The binder covers a patch of short strand and adjoining loops on a leucine-rich repeat protein from Flavobacterium psychrophilum. The patch lies near the end of the sequence shown and combines exposed backbone, small polar side chains and hydrophobic groups. All structures and effects on binding described here are computed estimates, untested by experiment.

The target sequence: MKKLLFLILIPFLGIAQDFTANRINYTITSSTAPFTVKVARNANFTGAAEIPETVAYNSENYAVTAIGESAFEHCNNLTSVTIPNSVTTIGDYFFSDCTG

The starting design, an 89-residue minibinder: SRRQREALAELARLREMVRAGRGSEPITVPVRKFAPLSRRLREILRRFFERMLRILLRARARGVTGAPDERTRAELEQAVDDAEREVAQ

Backbone model:
């Protein structure tokens, strides 16, 4: 009973699942084929953000298709962001207020 | 001002990239070059890079691969022109 209630609540509370791979945070945007993620918010990211075309999570390969709103906002030590060819959309202010 | 000249120099570099026909490479936003600019100039360049990226992404959605087609080049040139005008104000 408690295990079933826990499983039911997780989908309602966290429709989008977040994970981190190689210093970059992702939100799952499709957990069925075609598997996709967006770049989520990355507070205080430093150096070059090299976003890959695909990222592995739980034995599945997700295509990185979007850069989320404010993905690199307030990253004072961010030097560059490289957008892969798999990205089809970008959010507003994805690198806003990145002052060094 | 020096800050305006720095912003105009970055826009001039991007205009040359557009005219050279680059469109199939991964796009790199040079965030470090924005750090010494005023808040106003950083916002102008941020909006310009977002506009430029969306133009390129829409071109890819139309099946354009490799060098940008004439429509894409015209849209990018207009984006650079608009950004330069804002910097000069």
């Amino acid at each position: 009973m408690k295990k079933l209630l826990f499983l039911i609540l997780i989908p309602f509370l966290g429709i989008a699942q977040d994970f981190t791979a190689n210093r970059i945070n992702y939100t799952i945007t499709s957990s069925t084929a075609p598997f996709t993620v967006k770049v989520a918010r990355n507070a205080n990211f430093t150096g070059a953000a090299e976003i890959p075309e695909t990222v592995a999570y739980n034995s599945e390969n997700y295509a990185v298709t979007a850069i989320g709103e404010s993905a690199f906002e307030h990253c004072n030590n961010l030097t560059s962001v490289t957008i892969p060819n798999s990205v089809t959309t970008i959010g507003d202010y994805f690198f806003s207020d990145c002052t060094g | 001002s020096r800050r305006q000249r720095e912003a105009l120099a970055e826009l001039a570099r991007l205009r040359e990239m557009v005219r050279a026909g680059r469109g199939s490479e991964p796009i790199t936003v040079p965030v470090r070059k924005f750090a010494p600019l005023s808040r106003r100039l950083r916002e102008i360049l941020r909006r310009f890079f977002e506009r430029m990226l969306r133009i390129l992404l829409r071109a890819r959605a139309r099946g354009v691969t490799g060098a940008p087609d004439e429509r894409t080049r015209a849209e990018l040139e207009q984006a650079v022109d608009d950004a330069e005008r804002e910097v000069a104000q």

The binder's strand residue T28 hydrogen-bonds to target T82, while its helix residue R54 touches target I90, bonds to that residue's backbone and forms a salt bridge with target D92. What do T28I and R54L together do to binding?

They are predicted to impair it. I28 rests against T82 without a hydrogen bond, L54 hardly reaches I90, and binder R46 and E50 lose contacts with target Y93. The missing polar interactions may be responsible, though this candidate cannot separate the substitutions.

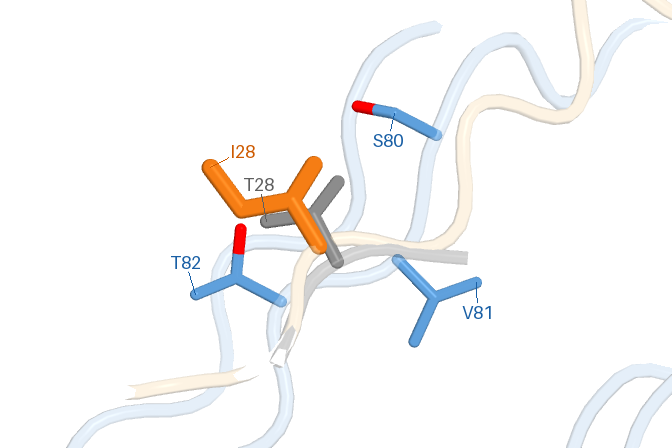
T28I beside target S80, V81 and T82, with the old side chain gray, the new one orange and target residues blue. Only one of the repeated predictions is pictured each time, with dashes for its possible hydrogen bonds; the text goes by what most predictions agree on, which may be fewer bonds.

On the same binder helix, R42 lies against target T99, and R60 touches and hydrogen-bonds to target N85. Were the binder to carry R42S and R60M, how would it fare?

Likely far worse than the starting design. The model cannot place this candidate reliably on the target, so there are no contacts to explain the drop.

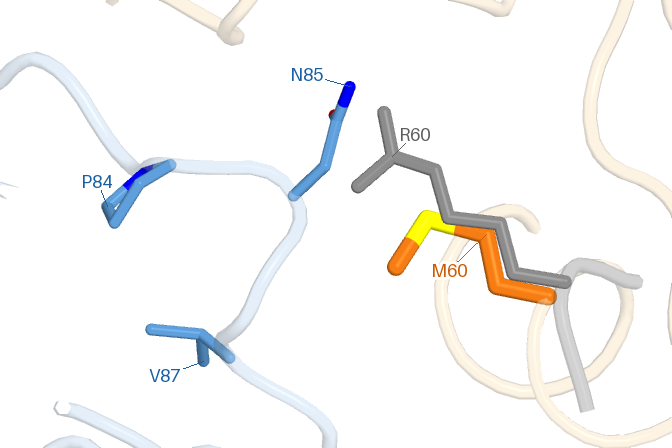
R60M with target P84, N85 and V87.

Binder T28 bonds to target T82, and R32, just past the binder's strand, meets target T79 through both packing and a backbone hydrogen bond. Do T28S and R32T leave affinity intact?

No, predicted affinity drops. S28 only grazes the target strand, and T32 keeps the backbone bond but loses the packing. Together, the smaller side chains probably cover this edge less well.

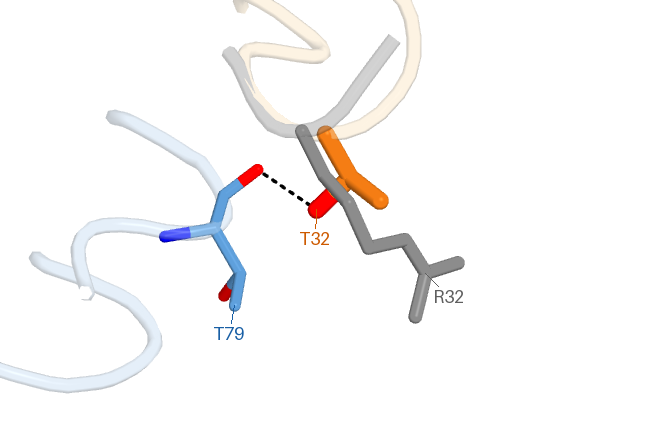
R32T next to target T79.

If the binder carried R54A alone, replacing the arginine that contacts target I90 and D92, would binding get stronger?

No, it is expected to weaken. A54 makes no lasting contact, and binder E50 loses its bond to the backbone of target Y93, although binder L53 gains target I83. As with leucine, the likely cost is the loss of a side chain able to make polar bonds.

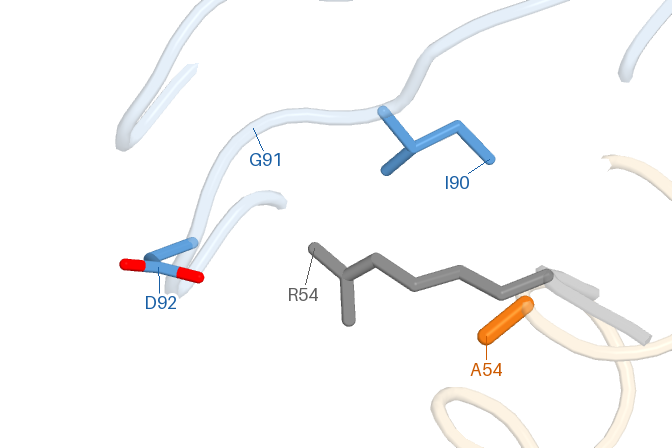
R54A near target I90, G91 and D92.

The binder's loop residue S24 makes a backbone hydrogen bond with target N85, and its helix residue L57 sits against target V87, T88 and T89. Do S24M and L57A reduce binding?

No, they increase it in the prediction, and this becomes the best design so far. M24 keeps the backbone bond, and A57 touches only T88. Binder P26 now meets target N85, L53 reaches target I83, and R60 bonds to the backbone of target V87. Alanine may let the helix settle more closely, but neither substitution is tested alone.

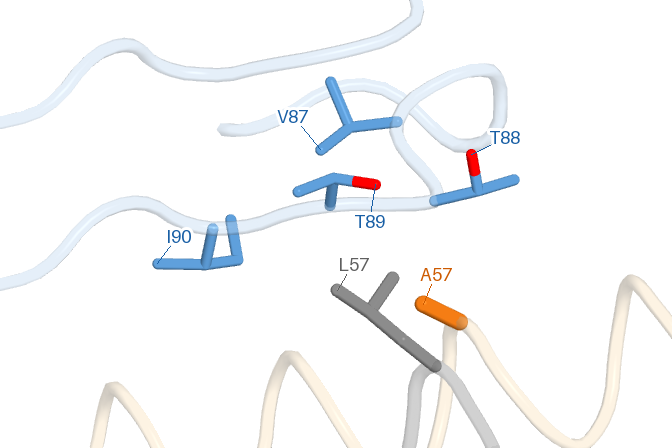
L57A facing target V87, T88, T89 and I90.

In that design, the binder's loop residue P26 rests on target N85 and T28 still bonds to target T82. Would a candidate with P26I and Q in place of T28, written T28Q, bind better or worse?

Neither: modeled binding is about the same, and the pair is not kept. Q28 preserves the hydrogen bond and touches target S80, and binder I27 gains contact with T82. However, I26 and M24 both lose hold of N85, so gains and losses may cancel.

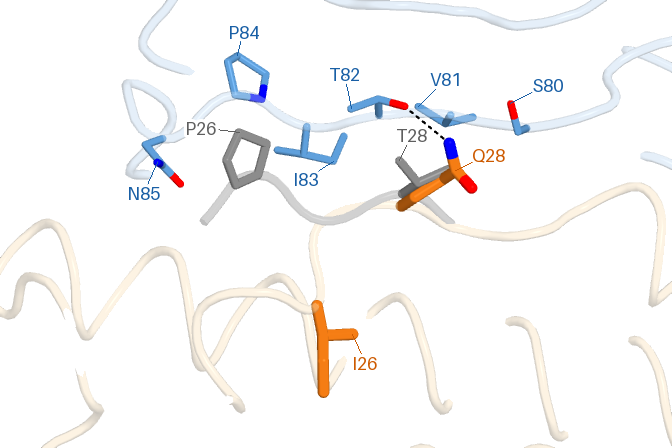
T28Q and P26I along target residues S80 through N85.

The binder's loop residue E25 only brushes target N85. What does E25N do to binding?

It has no predicted effect, and E25 stays. N25 lies more firmly against N85, but that contact apparently adds little.

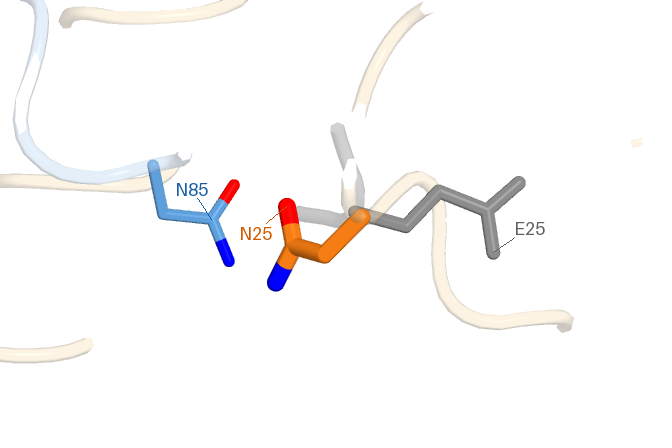
E25N beside target N85.

The binder's strand residue V29 pairs its backbone with target V81 and touches target F95. With V29L, how would the binder compare with the best design so far?

It would likely fare worse. L29 retains both interactions and adds target F94, so the contacts alone do not explain the result. Valine's branching close to the backbone may suit the strand better, or leucine may crowd the aromatic rings.

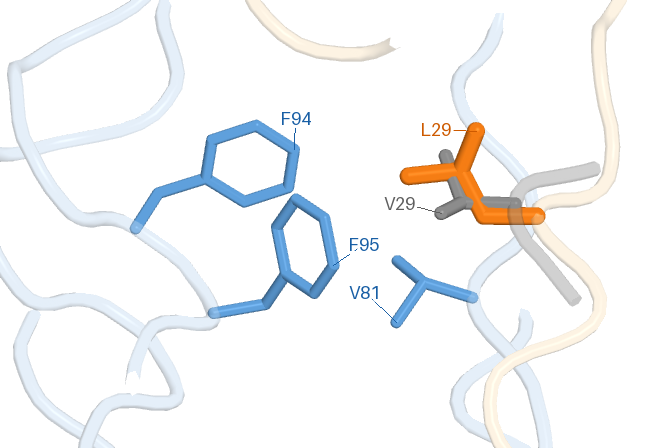
V29L among target V81, F94 and F95.

The binder's helix residue R42 leans on target T99. Does R42Q leave affinity unchanged?

No, computed affinity increases, and R42Q is carried forward with S24M and L57A. Q42 lies against target F95, and the binder shifts on the target. Binder V29 trades F95 for target I83 and F94, and V31 gains target C98, while P26 leaves target N85 and R46 leaves F95. The shorter, neutral side chain may allow a better seating on the hydrophobic patch.

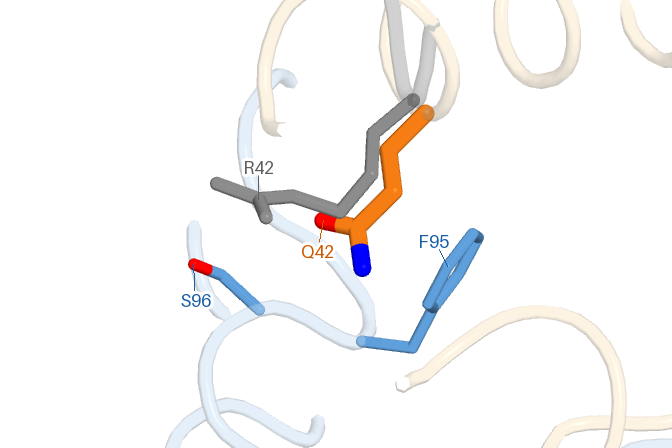
R42Q near target F95 and S96, with the old binder laid onto the new pose.

If the binder carried Q42M, exchanging the glutamine that lies on target F95, would binding get stronger?

No, the prediction is that it weakens. M42 still touches F95, but binder V29 slips from target F94 back to F95, A35 loses target C98, and R39 loses a hydrogen bond to target S96. Glutamine seems to support the surrounding fit in a way that a more hydrophobic side chain does not.

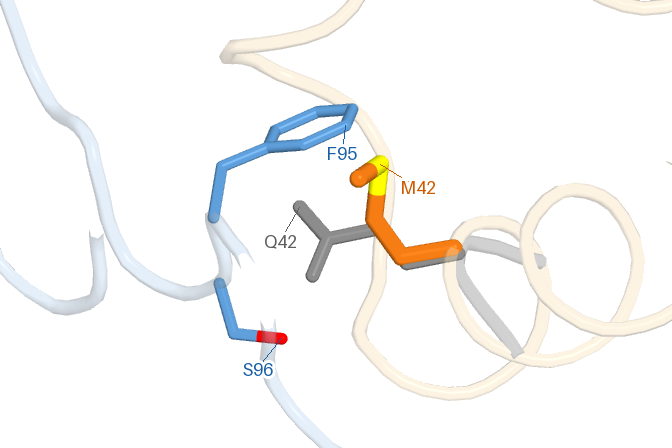
Q42M with target F95 and S96.

In the binder's strand, I27 pairs its backbone with target I83, while V29 pairs with target V81 and nestles against target I83 and F94. Do I27W and V29A reduce binding?

Yes, predicted binding falls sharply. W27 loses its backbone bond and scarcely meets the target strand. A29 keeps its own bond but now packs against target F95. Binder R32 loses its backbone bond to target T79, and R39 its bond to target S96. Adding bulk at one position while removing it at the other probably disturbs the strand pairing.

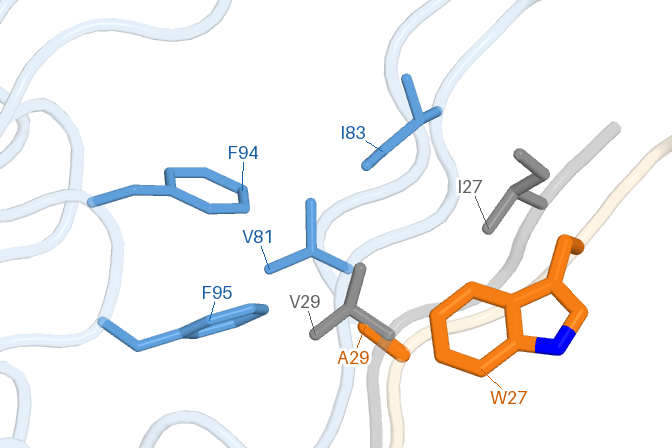
V29A and I27W with target V81, I83, F94 and F95.

In the shifted pose, binder R54 touches target T88, bonds to its backbone and also bonds to target T89. Would the R54Q candidate bind better or worse?

Neither: it is predicted to bind about as well, and R54 stays. Q54 loses the T89 bond but keeps both interactions with T88. A long hydrogen-bond donor seems sufficient in this pose, even without a charge.

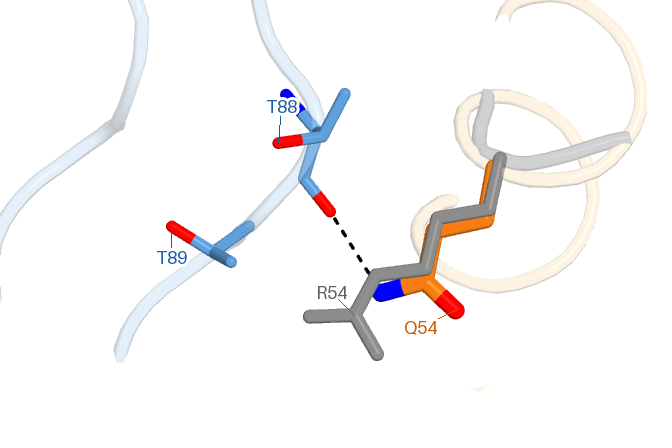
R54Q beside target T88 and T89.

Binder T28 offers its hydroxyl to target T82. How does T28V affect binding?

Modeled binding holds steady, and T28 is retained. V28 packs against T82 instead, and binder R39 loses its bond to target S96. Valine has nearly the shape of threonine, which suggests that packing can stand in for this hydrogen bond.

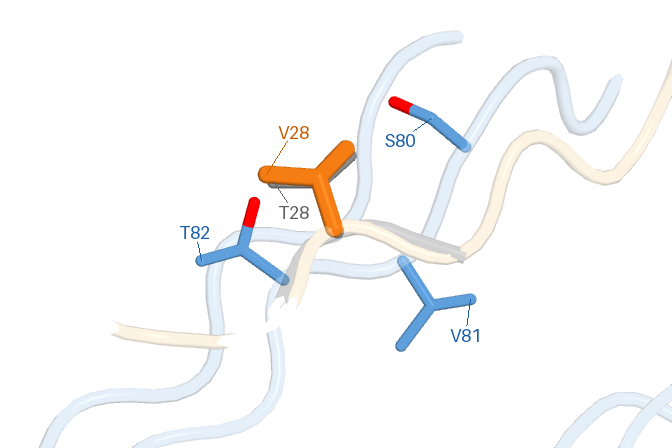
T28V across from target S80, V81 and T82.

The binder's helix residue L53 sits among target I83, V87 and I90. Were the binder to carry L53F, how would it fare?

Likely far worse than the best design so far. F53 keeps I83 and I90 and exchanges V87 for target F94. Binder V29 loses F94, and both V31 and A35 lose target C98. The ring is probably too bulky and pushes neighboring contacts apart.

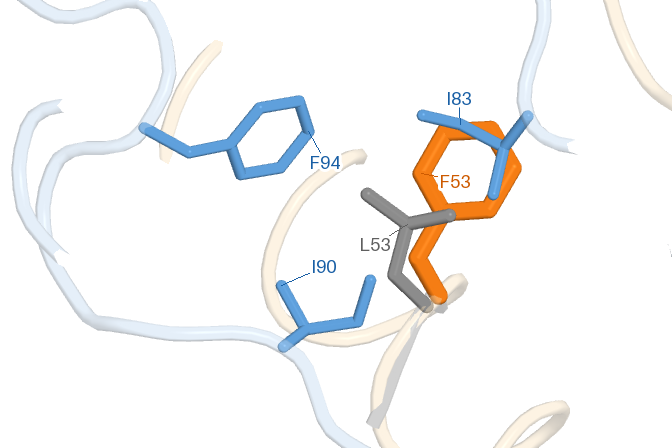
L53F among target I83, I90 and F94, with the old binder laid onto the new pose.

Binder L56, on the same helix, has no stable contact with the target. Does L56K leave affinity where it is?

No, predicted affinity rises, and L56K joins the best design so far. K56 hydrogen-bonds to target N85, although binder R39 loses its bond to target S96. The gain plausibly comes from lysine's long, flexible chain bringing a donor to N85, which leucine cannot do.

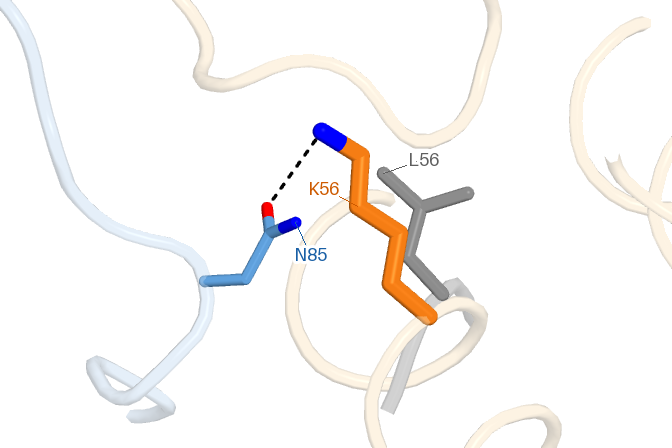
L56K next to target N85.

With K56 in place, binder L53 still contacts target I83, V87 and I90. If this design carried L53F, would binding get stronger?

No, it is expected to weaken greatly, and L53 stays. F53 touches target I83, N85 and I90, and binder V29 again loses target F94. The same result in both backgrounds supports a size or shape limit at this position.

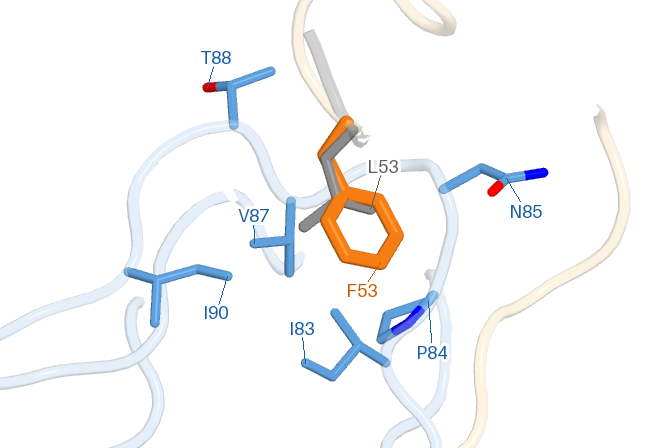
L53F with target I83, N85, V87, I90 and their neighbors.

Which design comes out best overall?

It is the one carrying S24M, R42Q, L56K and L57A. It is predicted to bind far better than the start, and its interface is modeled with confidence.

Its sequence: SRRQREALAELARLREMVRAGRGMEPITVPVRKFAPLSRRLQEILRRFFERMLRIKARARARGVTGAPDERTRAELEQAVDDAEREVAQ

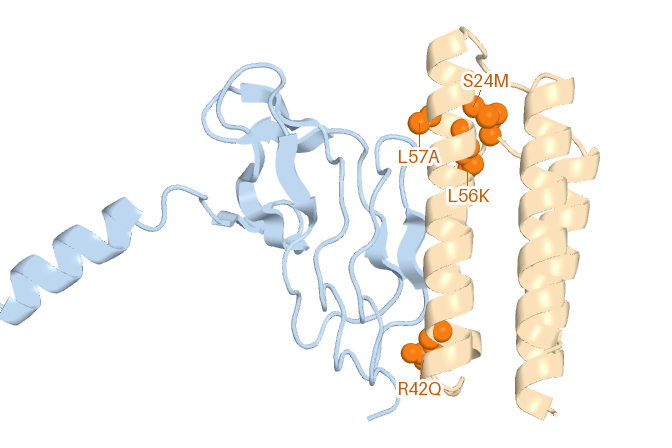
The whole final complex, with the target pale blue, the binder pale orange and side chains that differ from the start as orange spheres.

What does this target want from a binder?

The predictions favor backbone pairing along the target's strand, from binder I27 and V29 to target I83 and V81, and from binder V31 and R32 to target T79. Beside it lies a closely fitted hydrophobic patch, where binder V29, V31, F34 and L53 cover target I83, V87, I90, F94, F95 and C98. Valine is preferred at binder position 29 and leucine at 53, while position 28 accepts threonine or valine.

Around that patch, the predictions favor polar side chains on the binder's helix: glutamine at 42 against target F95, a donor such as arginine or glutamine at 54 for target T88, and lysine at 56 joining R60 at target N85. Binder R46 and E50 contact target I90, and R46 forms a salt bridge with target D92, though neither position is varied. Alanine at 57 is favored together with methionine at 24.

In the binder, the predictions argue against extra bulk at 29 or 53, methionine at 42 and alanine at 54. They also disfavor the pairs T28I with R54L and T28S with R32T, and more strongly R42S with R60M and I27W with V29A.